A phenylalanine at the end of a short helix, flanked by a leucine on one side and two acidic residues on the other, was the most distinctive feature of the binding site. It belonged to a bacterial 4Fe-4S dicluster domain-containing protein, against which a 94-residue minibinder was varied one substitution at a time. All structures and outcomes described here were computed, so they are forecasts of binding rather than measurements.

Target sequence: MDTNHRKIFARADLCTGCRACEIACAVAHSQAGTLAGALFEDPPPRSRIRVEYAPGVKLPLNCRHCAEPDCLFACKAGAVSKDPQTGQVAVDLRQCVGCWMCVMVCPFGTVTADLDRGKANKCDLCAGRASGPACVEACPTKALEYR

Starting binder sequence: QRHYRLRERFRPILDLFLDFMDHAIDLFYEYGNKELAKKTFETMMEFMEEMLEELEEQDDDDGDDEDFEELKAEFKITANDMKRLHREFFDDDD

The predicted pose of the binder on its target:
């Protein structure tokens, strides 16, 4: 399958560990669209990207929207799909039953459990957002690139 | 109690800003590019300032729980500390 699929790439050498990407991601997936407003939501939105820290390394762990997504193949509910035109790998939360198989099989550790909602928590490339991925937009050092 | 729950929901974001400030000095001295460190700091300050503006707009009076006012005060103190650190590390008039 040969398509031009844009993805989010992370550069550890540019990441300062500020977690602006986490804030922007949570806000972009909120109903309020603002940080304080999102925190008044019950339950509040969850970031679908997270910064991890190791000795000498700060790195945003972002979904790779894989060509052959392990999360898609593991999902017994059929809730995970890959858009052949955009490459987006997304979870249909209406079909997700919270079995965590996608969490366990992701080789990058970027799919997590949203325990407040009982659903998978996974990046969707902000596909409905005209300005593109919020995490990329918010990153002050361009450690995150959408290309 | 609603205000009590709000405090619990806002605690993690306050901790995020406090954690950021804890290693801001390391960011400045260890990071080899002061412009990236400055931009990072300013980005985080912008988020804090937007948070504060929205919190003031949420002042609906309704028996202002002392806990909610204390929360707002903590954010204000944190924001002022961020402004002070920004001046200390990036202001031309040092």
């Amino acid at each position: 399958m040969d398509t031009n699929h844009r993805k989010i790439f992370a550069r550890a050498d540019l990441c300062t560990g500020c977690r602006a990407c986490e804030i922007a991601c949570a806000v972009a997936h909120s109903q309020a669209g603002t940080l304080a407003g999102a925190l008044f939501e019950d339950p509040p939105p969850r970031s679908r990207i997270r910064v991890e820290y190791a000795p000498g390394v700060k790195l945003p762990l972002n979904c790779r929207h894989c060509a052959e997504p392990d999360c898609l193949f593991a999902c017994k509910a059929g809730a995970v799909s890959k858009d052949p035109q955009t490459g987006q790998v997304a979870v249909d939360l209406r079909q997700c039953v919270g079995c965590w198989m996608c969490v366990m099989v992701c080789p990058f550790g970027t799919v997590t459990a949203d325990l407040d909602r009982g659903k998978a928590n996974k990046c969707d490339l902000c596909a409905g957002r005209a300005s593109g991925p919020a995490c990329v937009e918010a990153c002050p050092t361009k450690a995150l690139e959408y290309r | 109690q609603r205000h009590y729950r709000l405090r619990e929901r806002f605690r993690p974001i306050l901790d995020l800003f406090l954690d950021f400030m804890d290693h801001a000095i390391d960011l400045f001295y260890e990071y080899g590019n002061k412009e990236l460190a400055k931009k990072t700091f300013e980005t985080m300050m912008e988020f804090m300032e937007e948070m504060l503006e929205e919190l003031e707009e949420q002042d609906d009076d309704d028996g202002d729980d002392e806990d909610f006012e204390e929360l707002k005060a903590e954010f204000k103190i944190t924001a002022n500390d961020m402004k002070r650190l920004h001046r200390e590390f990036f202001d031309d008039d040092d």

In the starting model, the binder's first two helices lay across a largely nonpolar strip of the target, running from Thr16 and Cys18 through Ala20 and Ile23 to Leu35, Ala36, Leu39 and the phenylalanine, Phe40. The binder's N-terminal end lay by the acidic loop carrying the target's Asp42. Each trial was compared with the reference, meaning the best design up to that point.

## Trial 1: Asp61 to Lys

Asp61 sat in a binder loop after the second helix and had no steady contact with the target. With lysine there, the design was a better predicted binder and became the reference.

Lys61 made no steady contact either. Elsewhere, the binder's Tyr4 now packed against the target's Pro43 and Pro44 and hydrogen-bonded to its Asp116, while two hydrogen bonds to the target backbone and one packing contact disappeared. Reducing the binder's considerable negative charge may have suited a site with acidic residues of its own, but no direct contact explained the gain.

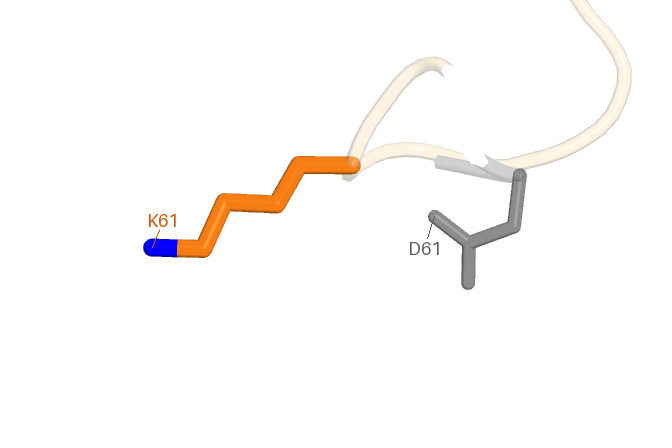
Asp61 to Lys, with the old binder laid onto the new pose, the old side chain in gray and the new in orange; target residues, blue in the close-ups, are too distant to be drawn here. These views use one predicted model apiece and draw its polar contacts as dashes; only those that persist from model to model count as bonds in the text.

## Trial 2: Thr43 to Arg

Thr43, in the binder's second helix, rested against the target's Pro140. The arginine variant was expected to be a much weaker binder and was discarded.

Arg43 still touched Pro140 and also reached the target's Ala138, packing against it and hydrogen-bonding to its backbone. At the far end of the interface, however, the binder's Tyr4 lost its contacts. The long side chain may have nudged the binder out of position, at a cost the added contacts could not repay.

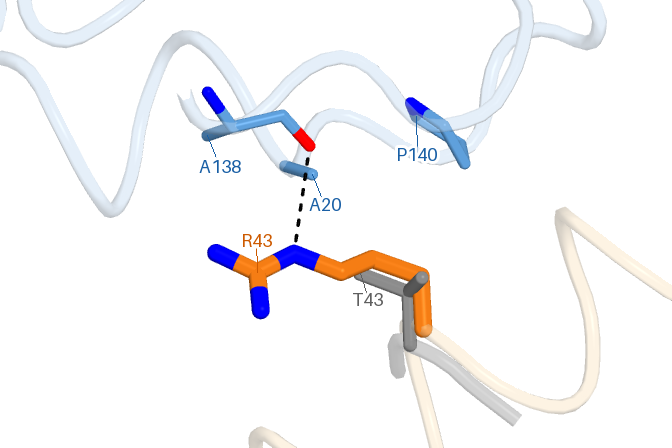
Thr43 to Arg, shown with the target's Ala20, Ala138 and Pro140.

## Trial 3: Arg9 to Met

Arg9, in the binder's first helix, formed a salt bridge with the target's Asp42 and lay against its Pro44. Methionine gave a far poorer predicted binder, and the reference stood.

The variant could not be placed on the target with confidence. Methionine is long and flexible but uncharged, so the missing salt bridge was the likeliest cause.

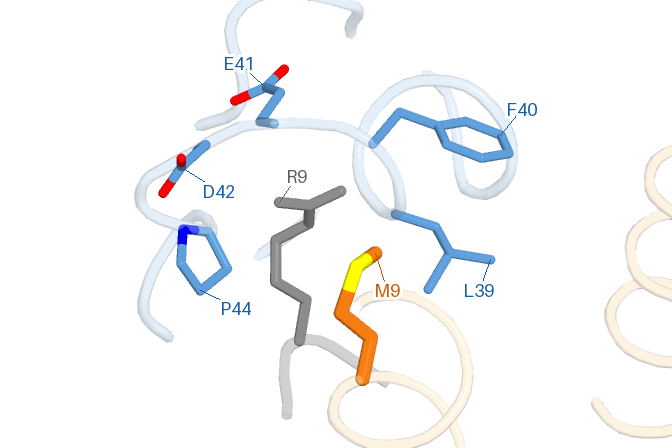
Arg9 to Met, beside the target's Leu39, Phe40, Glu41, Asp42 and Pro44.

## Trial 4: His3 to Tyr

His3, in the binder's N-terminal loop, only grazed the target's Asp42. Its replacement by tyrosine was expected to make a much weaker binder, so histidine stayed.

Tyr3 found no steady partner. The binder's Tyr4 also lost contact with the target's Pro43, and its Arg9 with the target's Pro44. The larger ring perhaps unsettled the N-terminus, although these changes hardly accounted for so large a drop.

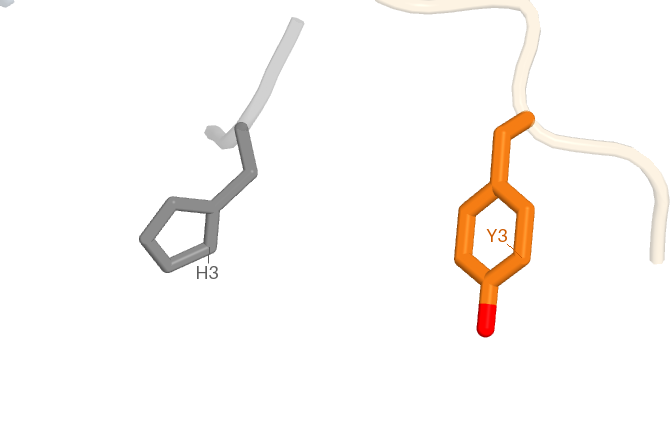
His3 to Tyr, with the old binder laid onto the new pose and no target residue near enough to be drawn.

## Trial 5: Phe17 to Leu

Phe17, in the binder's first helix, made only marginal contact with the target's Ile23. The leucine variant was a far poorer predicted binder and was set aside.

No reliable pose emerged. Since the ring had offered the target so little, it may have served mainly to fill space between the binder's own helices and hold them in register.

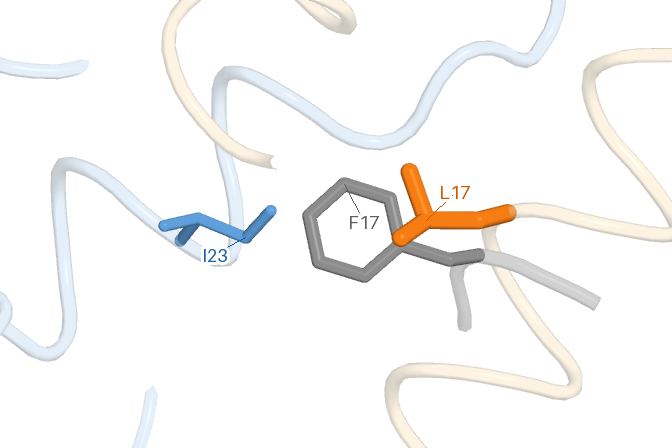
Phe17 to Leu, next to the target's Ile23.

## Trial 6: Met44 to Val

Met44, in the binder's second helix, packed against the target's Cys18 and Ala20. With valine in its place, the design was expected to be a much weaker binder, and the reference was unchanged.

The position of this variant on the target was uncertain. Valine is hydrophobic, but it is shorter than methionine and less suited to a helix, and it probably could not reach these two small residues.

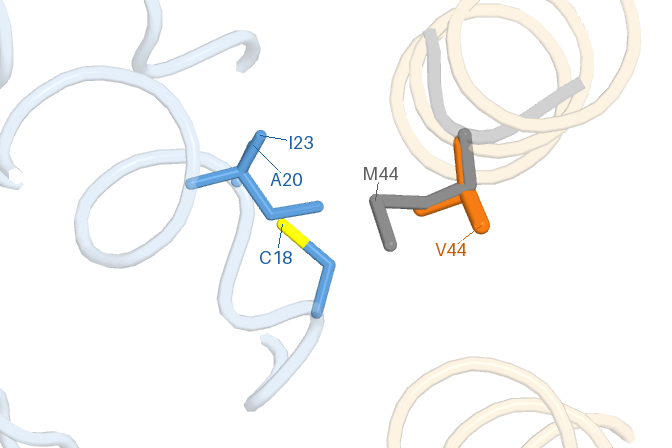
Met44 to Val, facing the target's Cys18, Ala20 and Ile23.

## Trial 7: Met44 to Gly

The same methionine, lying over the target's Cys18 and Ala20, was next replaced by glycine. This too was a far poorer predicted binder, and Met44 was retained.

Gly44 had no steady contact, the binder shifted on the target, and the binder's Tyr4 came away from its partners. Together, the two variants suggested that this position needed a long, helix-compatible side chain to span the gap.

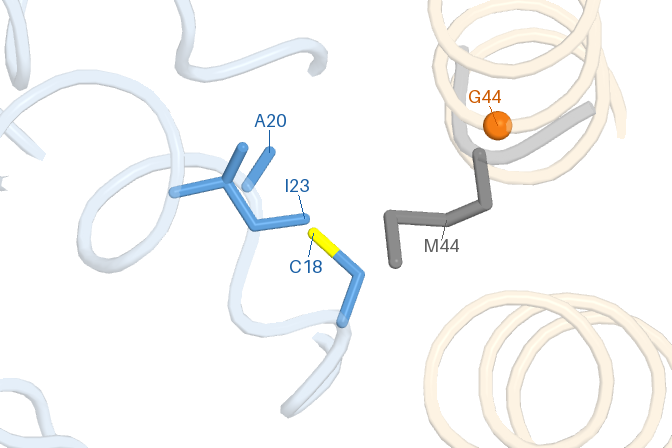
Met44 to Gly, with the target's Cys18, Ala20 and Ile23.

## Trial 8: Arg2 to Ile

Arg2, in the binder's N-terminal loop, brushed the target's Asp42. Isoleucine produced what was expected to be a much weaker binder, and it was not kept.

The complex could not be modelled with confidence. Charges attract without close contact, so arginine may have helped draw the N-terminus toward the acidic loop, though its faint contact alone did not explain the result.

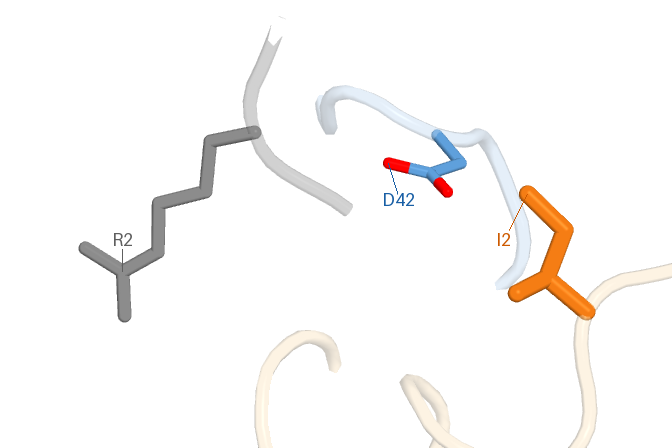
Arg2 to Ile, with the variant laid onto the earlier design's pose near the target's Asp42.

## Trial 9: Phe10 to Ile

Phe10, in the binder's first helix, lay against the target's Leu39 and Phe40. The reference survived this trial, as the isoleucine variant was a far poorer predicted binder.

Ile10 kept the contact with Phe40 but no longer reached Leu39, and the binder's Ile13 lost touch with the target's Ile23. A broad aromatic ring apparently covered this patch in a way that a smaller, branched side chain could not.

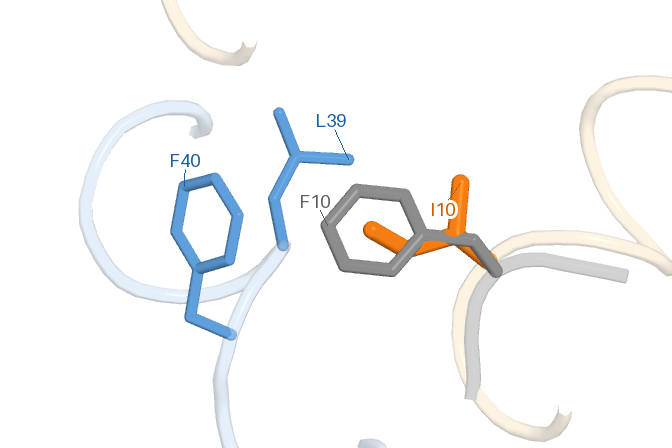
Phe10 to Ile, against the target's Leu39 and Phe40.

## Trial 10: Arg9 to Gln

The binder's Arg9, paired with the target's Asp42 and touching its Pro44, was this time changed to glutamine. The result was expected to be a much weaker binder, and arginine remained.

Again no trustworthy pose was found. Glutamine can donate hydrogen bonds but has no charge. With both a nonpolar and a polar neutral residue faring badly, the positive charge seemed to be what mattered.

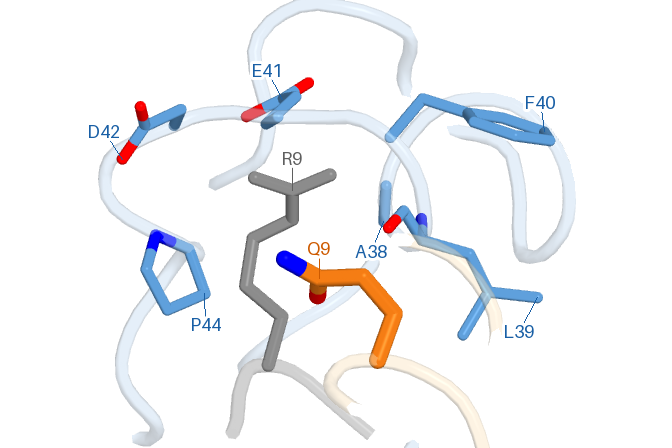
Arg9 to Gln, beside the target's Ala38 through Asp42 and its Pro44.

## Trial 11: Tyr31 to Phe

Tyr31, in the loop between the binder's first two helices, hydrogen-bonded to the backbone of the target's Leu14 and packed against its Thr16. The phenylalanine variant was expected to be a stronger binder and became the new reference, with Lys61 carried along.

Phe31 gave up the hydrogen bond but packed against both residues. A hydroxyl must shed water to form such a bond, and here nonpolar contact with the leucine was probably worth more.

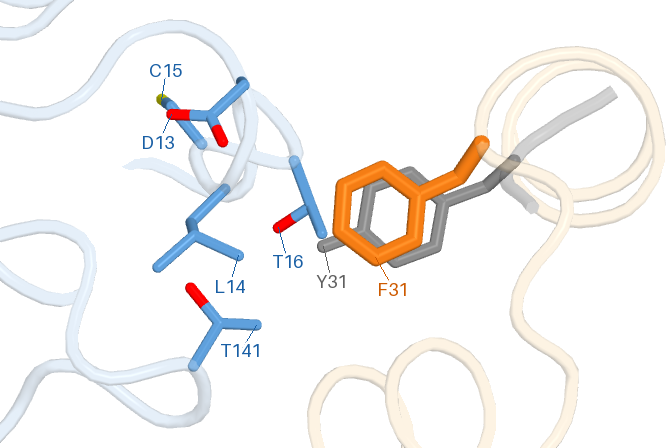
Tyr31 to Phe, with the target's Asp13, Leu14, Cys15, Thr16 and Thr141.

## Trial 12: Glu54 to Lys

Glu54, late in the binder's second helix, lay against the target's Thr34 and Ala36. Reversing its charge gave a far poorer predicted binder, and the substitution was dropped.

Lys54 touched only Ala36, and among other rearrangements the binder's Ile13 lost the target's Ile23 and Leu39. Glutamate can accept hydrogen bonds from Thr34 and the backbone at the start of this target helix, as it had in the starting model. Lysine cannot, which probably made it a poor match.

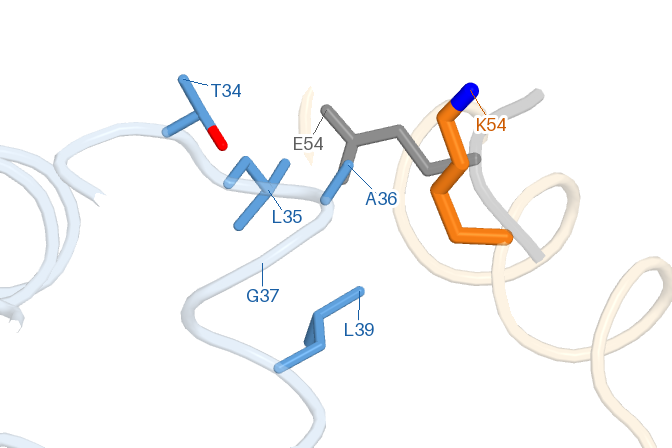
Glu54 to Lys, near the target's Thr34, Leu35, Ala36, Gly37 and Leu39.

## Trial 13: Gln58 to Arg

Gln58, in the binder loop just past the second helix, packed against the target's Phe40. Arginine made the design a better predicted binder, and it joined Lys61 and Phe31 in the reference.

Arg58 also packed against Phe40. The binder's Tyr4 gained contact with the target's Asp42, while its Arg9 left the target's Pro44. Arginine's flat, charged end can interact favorably with an aromatic ring, and the added charge may also have suited the nearby acidic loop.

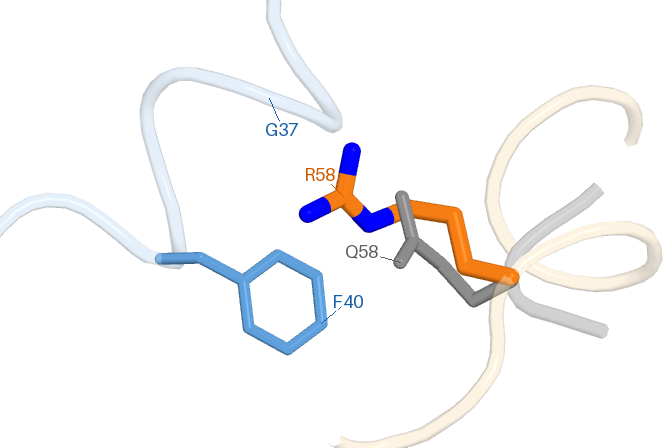
Gln58 to Arg, alongside the target's Gly37 and Phe40.

## Trial 14: Ile13 to Met

Ile13, in the binder's first helix, touched the target's Ile23, Leu35 and Leu39. With methionine, the design was expected to be a weaker binder, and isoleucine was kept.

Met13 reached only Ile23. Despite some new packing elsewhere, the binder also lost the salt bridge from Arg9 and the hydrogen bond from Glu54 to the target's Thr34. The branched isoleucine seemed to fit this hydrophobic cluster better than a flexible, linear chain.

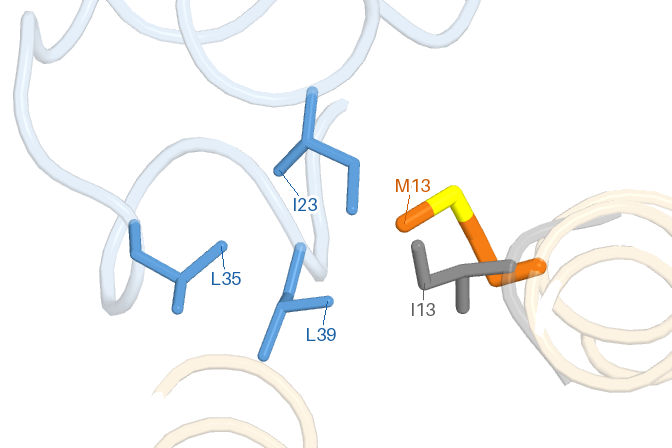
Ile13 to Met, among the target's Ile23, Leu35 and Leu39.

## Trial 15: Leu16 to Ile

Leu16, in the binder's first helix, packed against the target's Arg19 and Ile23. Its isomer gave a poorer predicted binder and was not adopted.

Ile16 kept both contacts, and the binder's Asp19 gained a salt bridge with the target's Arg19. However, the binder's Ile13, Met51 and Glu54 each lost a contact in the target's Thr34 to Ala36 stretch. Branching closer to the backbone may have tilted the binder enough to loosen that region.

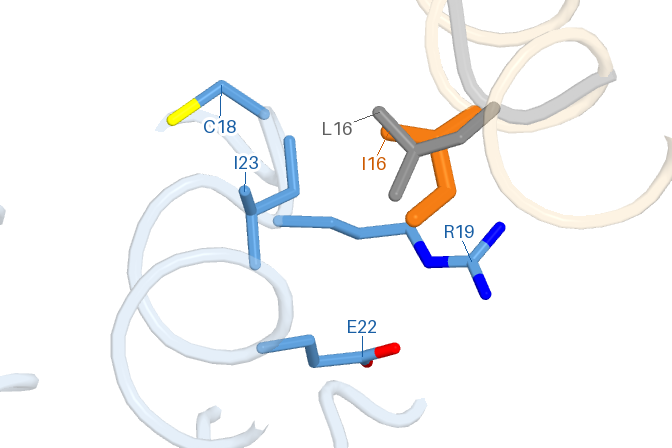
Leu16 to Ile, with the target's Cys18, Arg19, Glu22 and Ile23.

The best design overall was that of trial 13, which combined Asp61 to Lys, Tyr31 to Phe and Gln58 to Arg. It was expected to be a much stronger binder than the starting design, and its interface was modelled with confidence.

Final binder sequence: QRHYRLRERFRPILDLFLDFMDHAIDLFYEFGNKELAKKTFETMMEFMEEMLEELEERDDKDGDDEDFEELKAEFKITANDMKRLHREFFDDDD

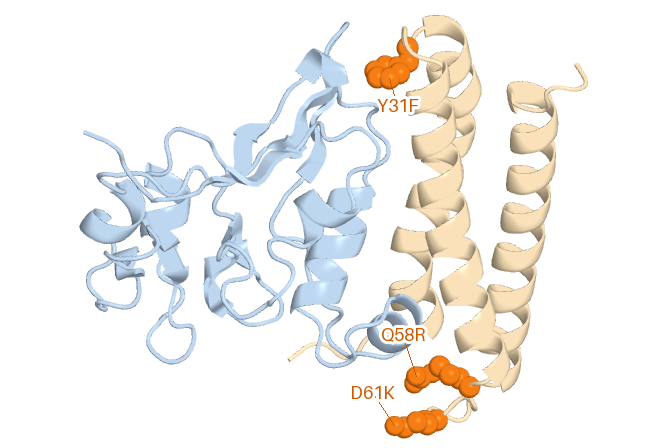
The whole final complex, with the target in pale blue, the binder in pale orange and the side chains that differ from the start as orange spheres.

Taken together, the predictions favored close hydrophobic cover of the target's nonpolar strip. On the binder, this meant an aromatic ring at position 10 over the target's Leu39 and Phe40, isoleucine at 13 and leucine at 16 around its Ile23, and a long methionine at 44 over its Cys18 and Ala20. Phenylalanine was preferred at binder position 31, by the target's Leu14, and at 17, where its role was possibly structural.

At the edges, the predictions favored positive charge in particular places: binder arginines at 9 and 2 toward the target's Asp42, another at 58 against its Phe40, and lysine at 61, away from the interface. Binder position 54, by the target's Thr34, fared better as glutamate, 43 as a compact threonine and 3 as histidine. They argued against shrinking or reshaping the packed hydrophobic side chains, removing charge near the acidic loop, adding it indiscriminately, and assuming that a residue with little target contact was free to change.